Student: The target is the FZ domain of Drosophila Frizzled-3: PNGLQCQPIAVSACQGLGYNMTALPNLAGHTNQLEAELQIAKLVPLIESGCSRRARFLLCSSLFPLCTPDVPRPVAACKLLCETVRGECMENAPPELMELWPSFLNCDGLPQPEKHELCMQI

The starting nanobody, numbered sequentially like the target, is: QLQLVESGGGLVQAGGSLRLSCTASGSTNGMGWFRQGPGKEREFVAVISSNGGSTYYVDSVKGRFTISRDNAKNTLYLQMNSLKSEDTAVYYCAAVVYRGADDEKYWGKGTRVTVSS

Modelled complex:
Amino acid sequence: PNGLQCQPIAVSACQGLGYNMTALPNLAGHTNQLEAELQIAKLVPLIESGCSRRARFLLCSSLFPLCTPDVPRPVAACKLLCETVRGECMENAPPELMELWPSFLNCDGLPQPEKHELCMQI
Amino acid sequence: QLQLVESGGGLVQAGGSLRLSCTASGSTNGMGWFRQGPGKEREFVAVISSNGGSTYYVDSVKGRFTISRDNAKNTLYLQMNSLKSEDTAVYYCAAVVYRGADDEKYWGKGTRVTVSS
Repeated sequence: PNGLQCQPIAVSACQGLGYNMTALPNLAGHTNQLEAELQIAKLVPLIESGCSRRARFLLCSSLFPLCTPDVPRPVAACKLLCETVRGECMENAPPELMELWPSFLNCDGLPQPEKHELCMQI
Repeated sequence: QLQLVESGGGLVQAGGSLRLSCTASGSTNGMGWFRQGPGKEREFVAVISSNGGSTYYVDSVKGRFTISRDNAKNTLYLQMNSLKSEDTAVYYCAAVVYRGADDEKYWGKGTRVTVSS
């Protein structure tokens, strides 16, 4: 089959983002929500530090990309959003906290609207 | 508008202890402590998750400081033990409140801690 089935986001830290449904595998390659939950738990200090107003959205959407029947693939955040959050956190958070930035999240690998790629923006 | 009020600062001898408190006027998600020493930029001290289950500390305070929270009282705590002169600073409470795609961050007015030799 297509392998894409939308499911509710189970992790409370990633609820209330403006969408409720996600699909696997995610950007980190996780195949179940427990794997993604464990990764989010490691990122909670960064998310809840407030280093960027959109850190939670970016980090959560990288692990729980938007799933909607209107689009055949899960929708991730746009490159510009990633760069903005990373830049803000580099400015506002200490180096020790920025060590938590996930290695799987490389902003250069994210989709861009100028390339006609669907992605979530600010 | 969320308000944060710190208390518990004061003068203490090196090696001593203090407990800081911060009461929020409403519910928050993440909360944390920052500090600003004389002539220095504000620096991160510790952060605690919404449910209190996850904590993170800057290396210089690990093992000496404990962050905790009581969500029934909307209160954040910082237990500071084995205080050193370099811990002298104004300590600020911070809170994050989830707002959909954009979260908000709030700051308290600060409470002064002075550690004397």

Tutor: All structures and binding outcomes here are computed predictions, not measurements.

Student: Binder A101 rests against target F57. Does A101G reduce the binder's hold?

Tutor: No, the predicted hold is about the same, so the parent sequence stays. Glycine leaves F57 but gains a backbone hydrogen bond to target R54, which may compensate.

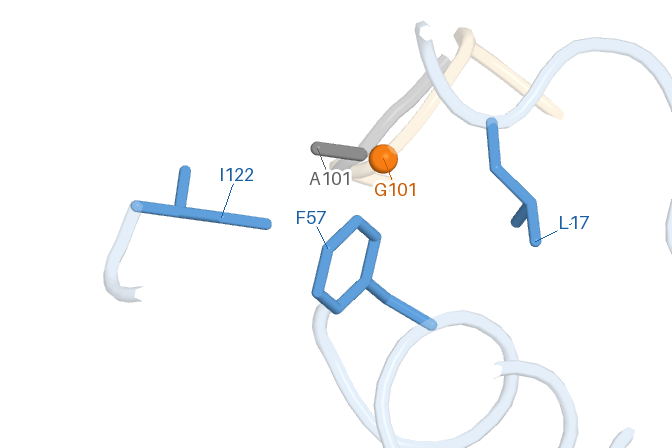
A101G near target L17, F57 and I122, with the old side chain gray, the new residue orange and target residues blue. In every panel, a dashed line is a polar contact in that particular model; the text counts only contacts that most of the models share.

Student: The backbone of binder G100 hydrogen-bonds to target R56. Would G100I lose grip?

Tutor: Yes, its modelled grip probably loosens. Isoleucine only grazes target G16, L17 and G18, and the R56 bond passes to binder R99. A bulky side chain may fit this loop poorly.

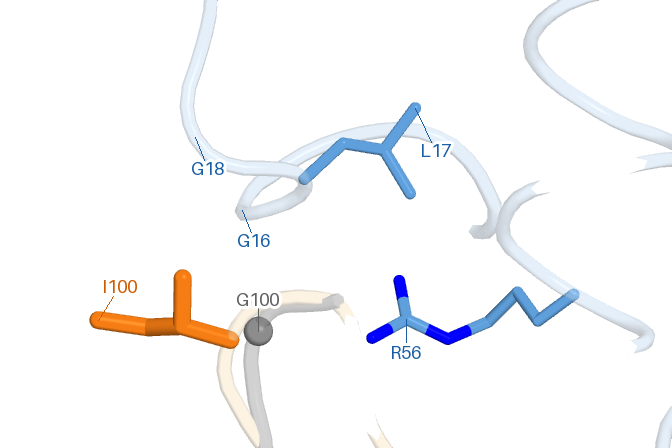
G100I beside target G16, L17, G18 and R56.

Student: Binder G30 just brushes target E48, while G100 bonds to target R56. Is G30V/G100L a poorer binder than the parent sequence?

Tutor: Yes, it is predicted to be far poorer. No reliable pose emerges, so contacts cannot explain the drop, and neither mutation can be blamed alone.

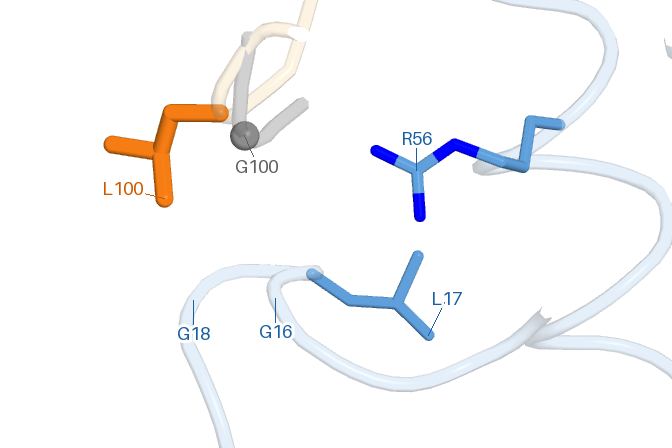
G100L with target G16, L17, G18 and R56.

Student: Binder A101 touches target F57, and binder K105 meets target G50 and bonds to the target's S49 backbone. What does A101L/K105V do to the interaction?

Tutor: It probably loosens the predicted interaction. L101 contacts target F57 and I122, while V105 touches target R53 instead of lysine's partners. Binder G100 also loses its bond to target R56. This variant alone cannot separate the two mutations.

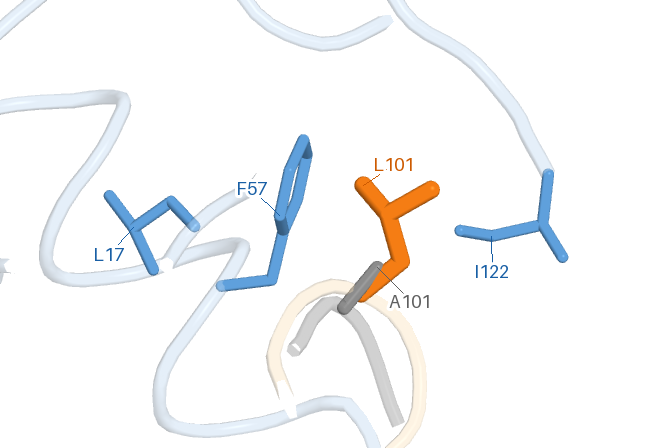
A101L near target L17, F57 and I122.

Student: Binder D103 forms a salt bridge with target R56 and backbone bonds with target R53. Does D103N weaken the hold?

Tutor: No, the computed hold hardly changes. Asparagine keeps a backbone bond with R53 and hydrogen-bonds to R56 and the target's I47 backbone. These bonds, plus new salt bridges from binder D102 and E104 to R53, may offset the lost charge.

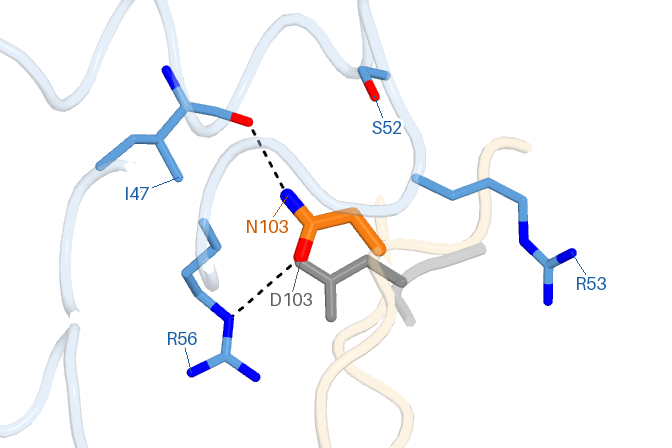
D103N among target I47, S52, R53 and R56.

Student: Returning to binder A101, against target F57, would A101L alone lose grip?

Tutor: No, its expected grip stays about the same. Leucine touches target L17 as well as F57, without evident benefit. That points to K105V, alone or in combination, as the likely trouble in the earlier pair.

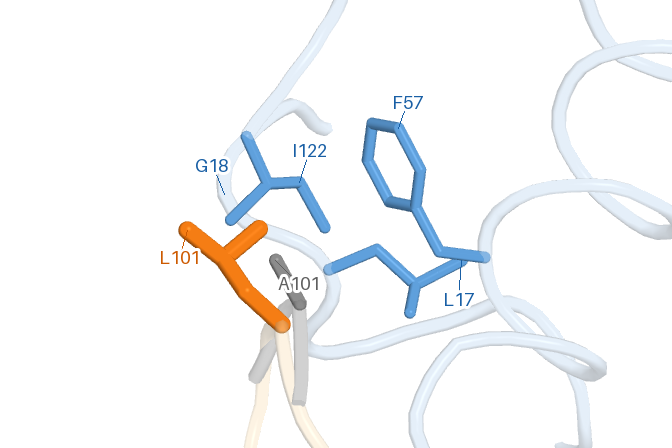
A101L with target L17, G18, F57 and I122.

Student: Binder G30 has only a glancing contact with target E48. Is G30R a poorer binder than the parent sequence?

Tutor: Yes, probably poorer in the prediction. Arginine forms a salt bridge with E48 but sits near the positive target R56, and the pose shifts. Repulsion and bulk may outweigh the new pairing.

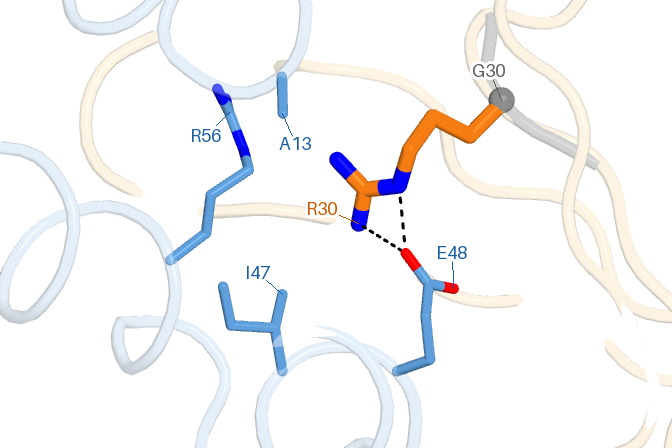
G30R near target A13, I47, E48 and R56, with the old binder laid onto the new pose.

Student: At that same glycine beside target E48, what does G30S do to the interaction?

Tutor: Nothing notable; the modelled interaction holds. Serine bonds to the E48 backbone, but binder Y98 loses its own hydrogen bond to E48, suggesting an even trade. The starting nanobody remains the parent sequence.

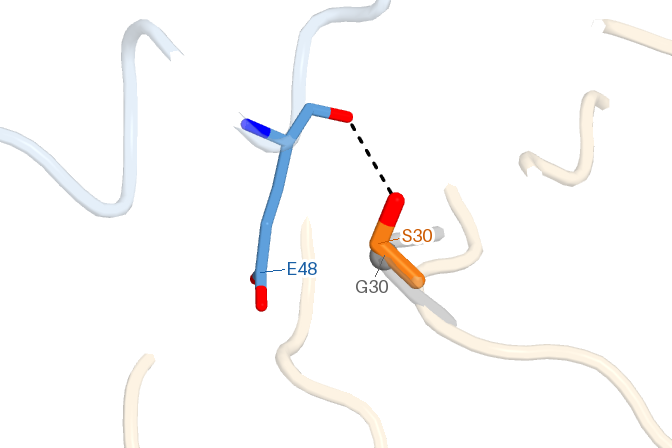
G30S beside target E48.

Student: Binder V96 lies against target E48. Does V96H reduce the hold?

Tutor: No, the predicted hold becomes firmer, and this variant becomes the parent sequence. Histidine contacts both target E48 and G50, while binder D102 gains a salt bridge to target R53. A larger, polar ring may suit the acidic E48 better than valine does.

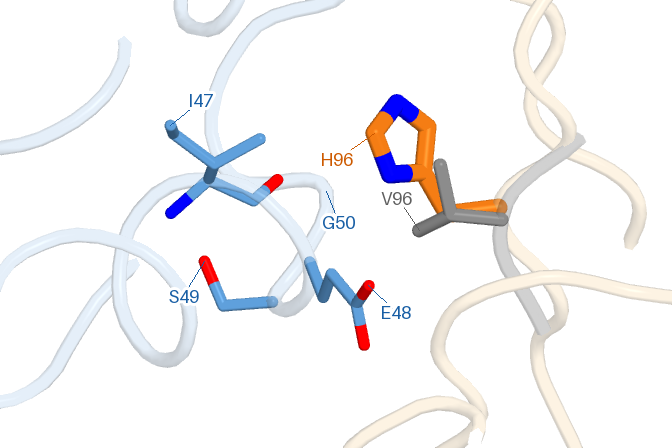
V96H with target I47, E48, S49 and G50.

Student: Binder S54 touches target P45. Would S54I lose grip?

Tutor: No, its computed grip is much the same, so the mutation is not kept. Isoleucine also touches P45, and its extra hydrophobic surface apparently finds nothing more to cover.

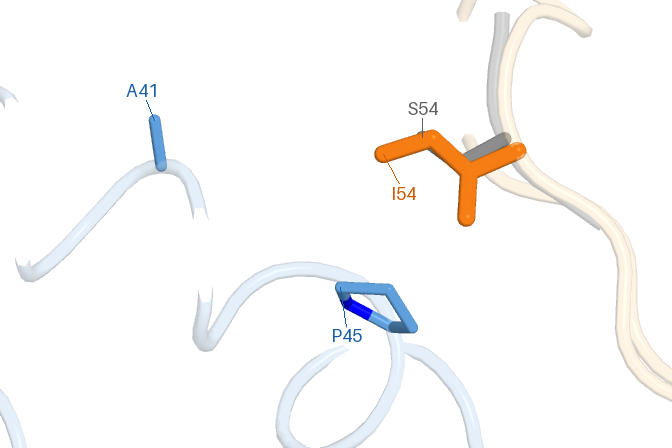
S54I near target A41 and P45.

Student: Binder D102 forms salt bridges with target R53 and R54. Is D102E a poorer binder than the parent sequence?

Tutor: No, it is predicted to bind better, and D102E joins V96H in the parent sequence. Glutamate keeps the R54 bridge, while binder E104 takes up R53. The extra methylene may let the two acids share these arginines with better geometry.

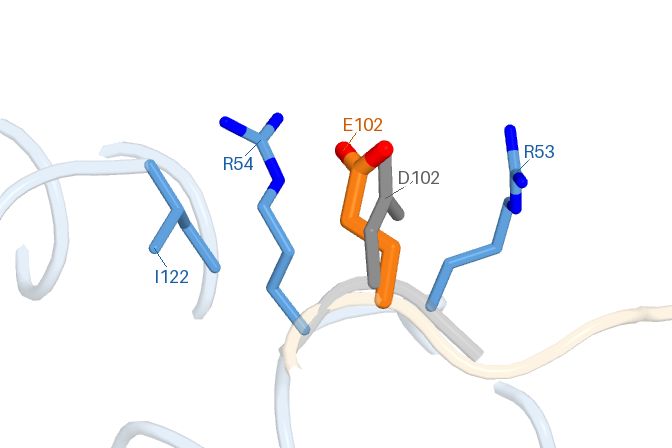
D102E beside target R53, R54 and I122.

Student: Binder A101 now contacts target F57 and I122, and binder K105 touches target G50 and bonds to its backbone. What does A101Y/K105L do to the interaction?

Tutor: It slightly tightens the predicted interaction, and both mutations are carried forward. Tyrosine lies against F57 and I122, while leucine stays on G50 without the hydrogen bond. The aromatic ring may cover that hydrophobic patch more fully, but neither mutation earns the credit alone.

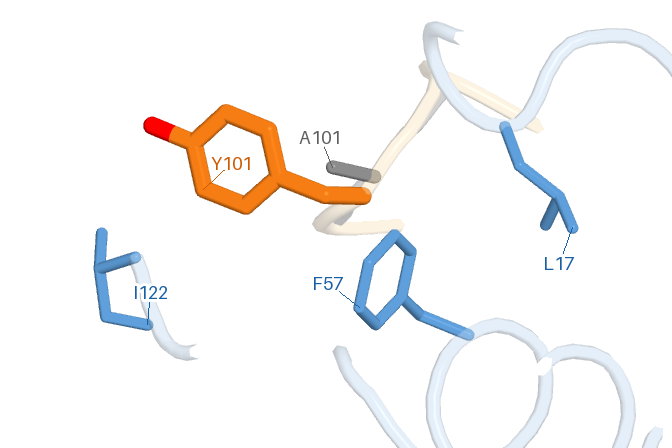
A101Y with target L17, F57 and I122.

Student: Binder S54 now grazes target V44, while binder H96 contacts target I47 and hydrogen-bonds to target E48. Does S54T/H96V reduce the hold?

Tutor: Yes, the modelled hold is reduced. Threonine reaches target P45, but valine only skims target E48, S49 and G50. Losing histidine is the likelier cause, given its earlier benefit alone, although S54T is not tested separately.

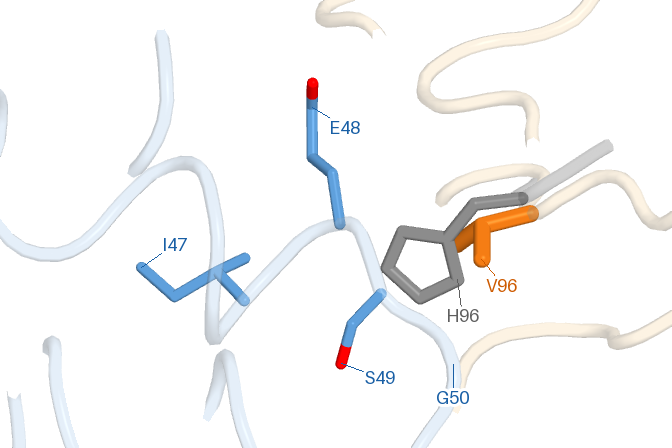
H96V near target I47, E48, S49 and G50.

Student: Binder Y98 contacts target A13 and R56 and hydrogen-bonds to target E48. Binder E102 touches target R53 and pairs with target R54. Would Y98W/E102D lose grip?

Tutor: Yes, its predicted grip loosens greatly. Tryptophan contacts target S12, A13 and R56 but leaves E48, while aspartate bridges both R53 and R54. Losing the tyrosine hydroxyl and shortening the acid may both contribute.

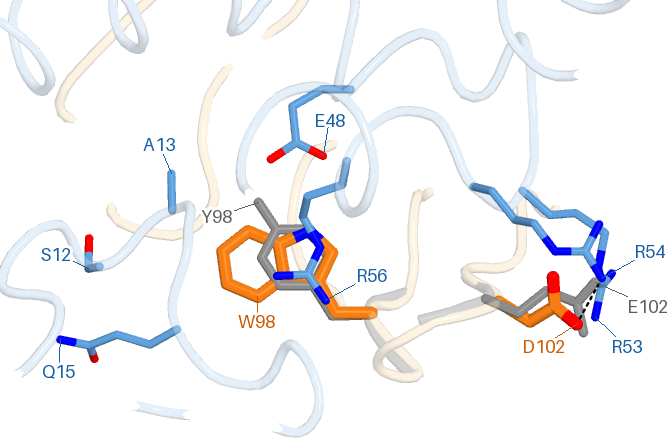
Y98W/E102D among target S12, A13, E48, R53, R54 and R56.

Student: Binder Y101 sits against target F57 and I122, with E102 against target R53 and R54. Is Y101A/E102D a poorer binder than the parent sequence?

Tutor: Yes, it is computed to be far poorer. Alanine still touches F57 and I122, and aspartate bridges both arginines, so these contacts do not explain so large a drop. Both shorter side chains may fit less snugly.

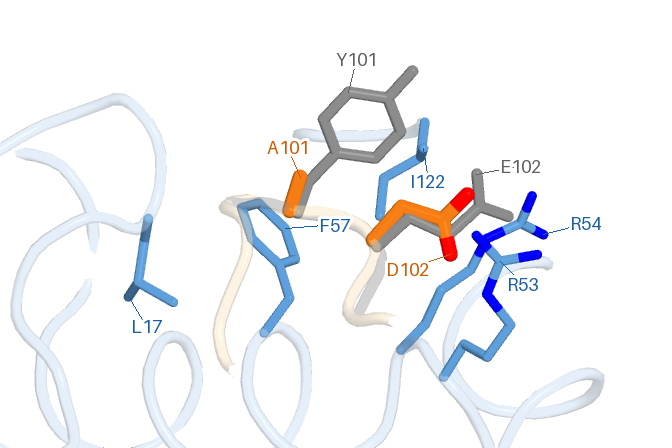
Y101A/E102D with target L17, R53, R54, F57 and I122.

Student: Which sequence comes out best overall?

Tutor: The V96H/A101Y/D102E/K105L variant, predicted to bind far better than the start and with a confidently modelled interface: QLQLVESGGGLVQAGGSLRLSCTASGSTNGMGWFRQGPGKEREFVAVISSNGGSTYYVDSVKGRFTISRDNAKNTLYLQMNSLKSEDTAVYYCAAHVYRGYEDELYWGKGTRVTVSS

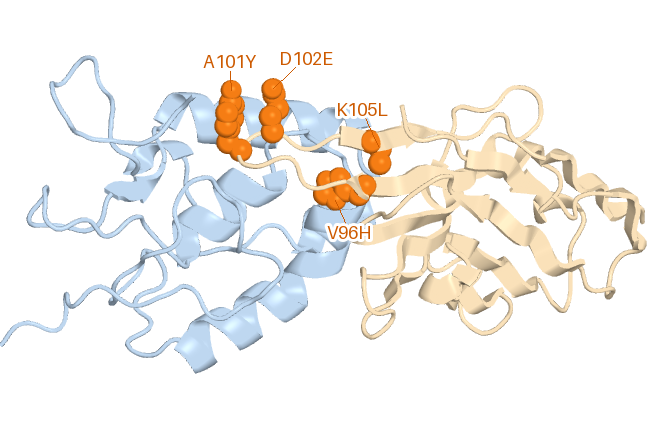
The final complex, with the target pale blue, the binder pale orange and side chains that differ from the start as orange spheres.

Student: What does this target want from a binder?

Tutor: The predictions favor polar rings that hydrogen-bond to target E48, supplied by binder H96 and Y98. They also favor acids facing the target's arginines: binder E102, D103 and E104 pair with target R54, R56 and R53, respectively. Glutamate does better than aspartate at binder position 102, whereas 103 tolerates a neutral amide.

Binder F44, V47 and Y56 cover the hydrophobic surface of target P45, P94, L97 and L100, though no variant tests them. Binder position 101 accepts several sizes near target F57, with tyrosine slightly favored when paired with leucine at 105.

The predictions lean toward keeping binder position 30 small and 100 as glycine, and against valine at 105. They disfavor most strongly the paired changes G30V/G100L, Y98W/E102D and Y101A/E102D.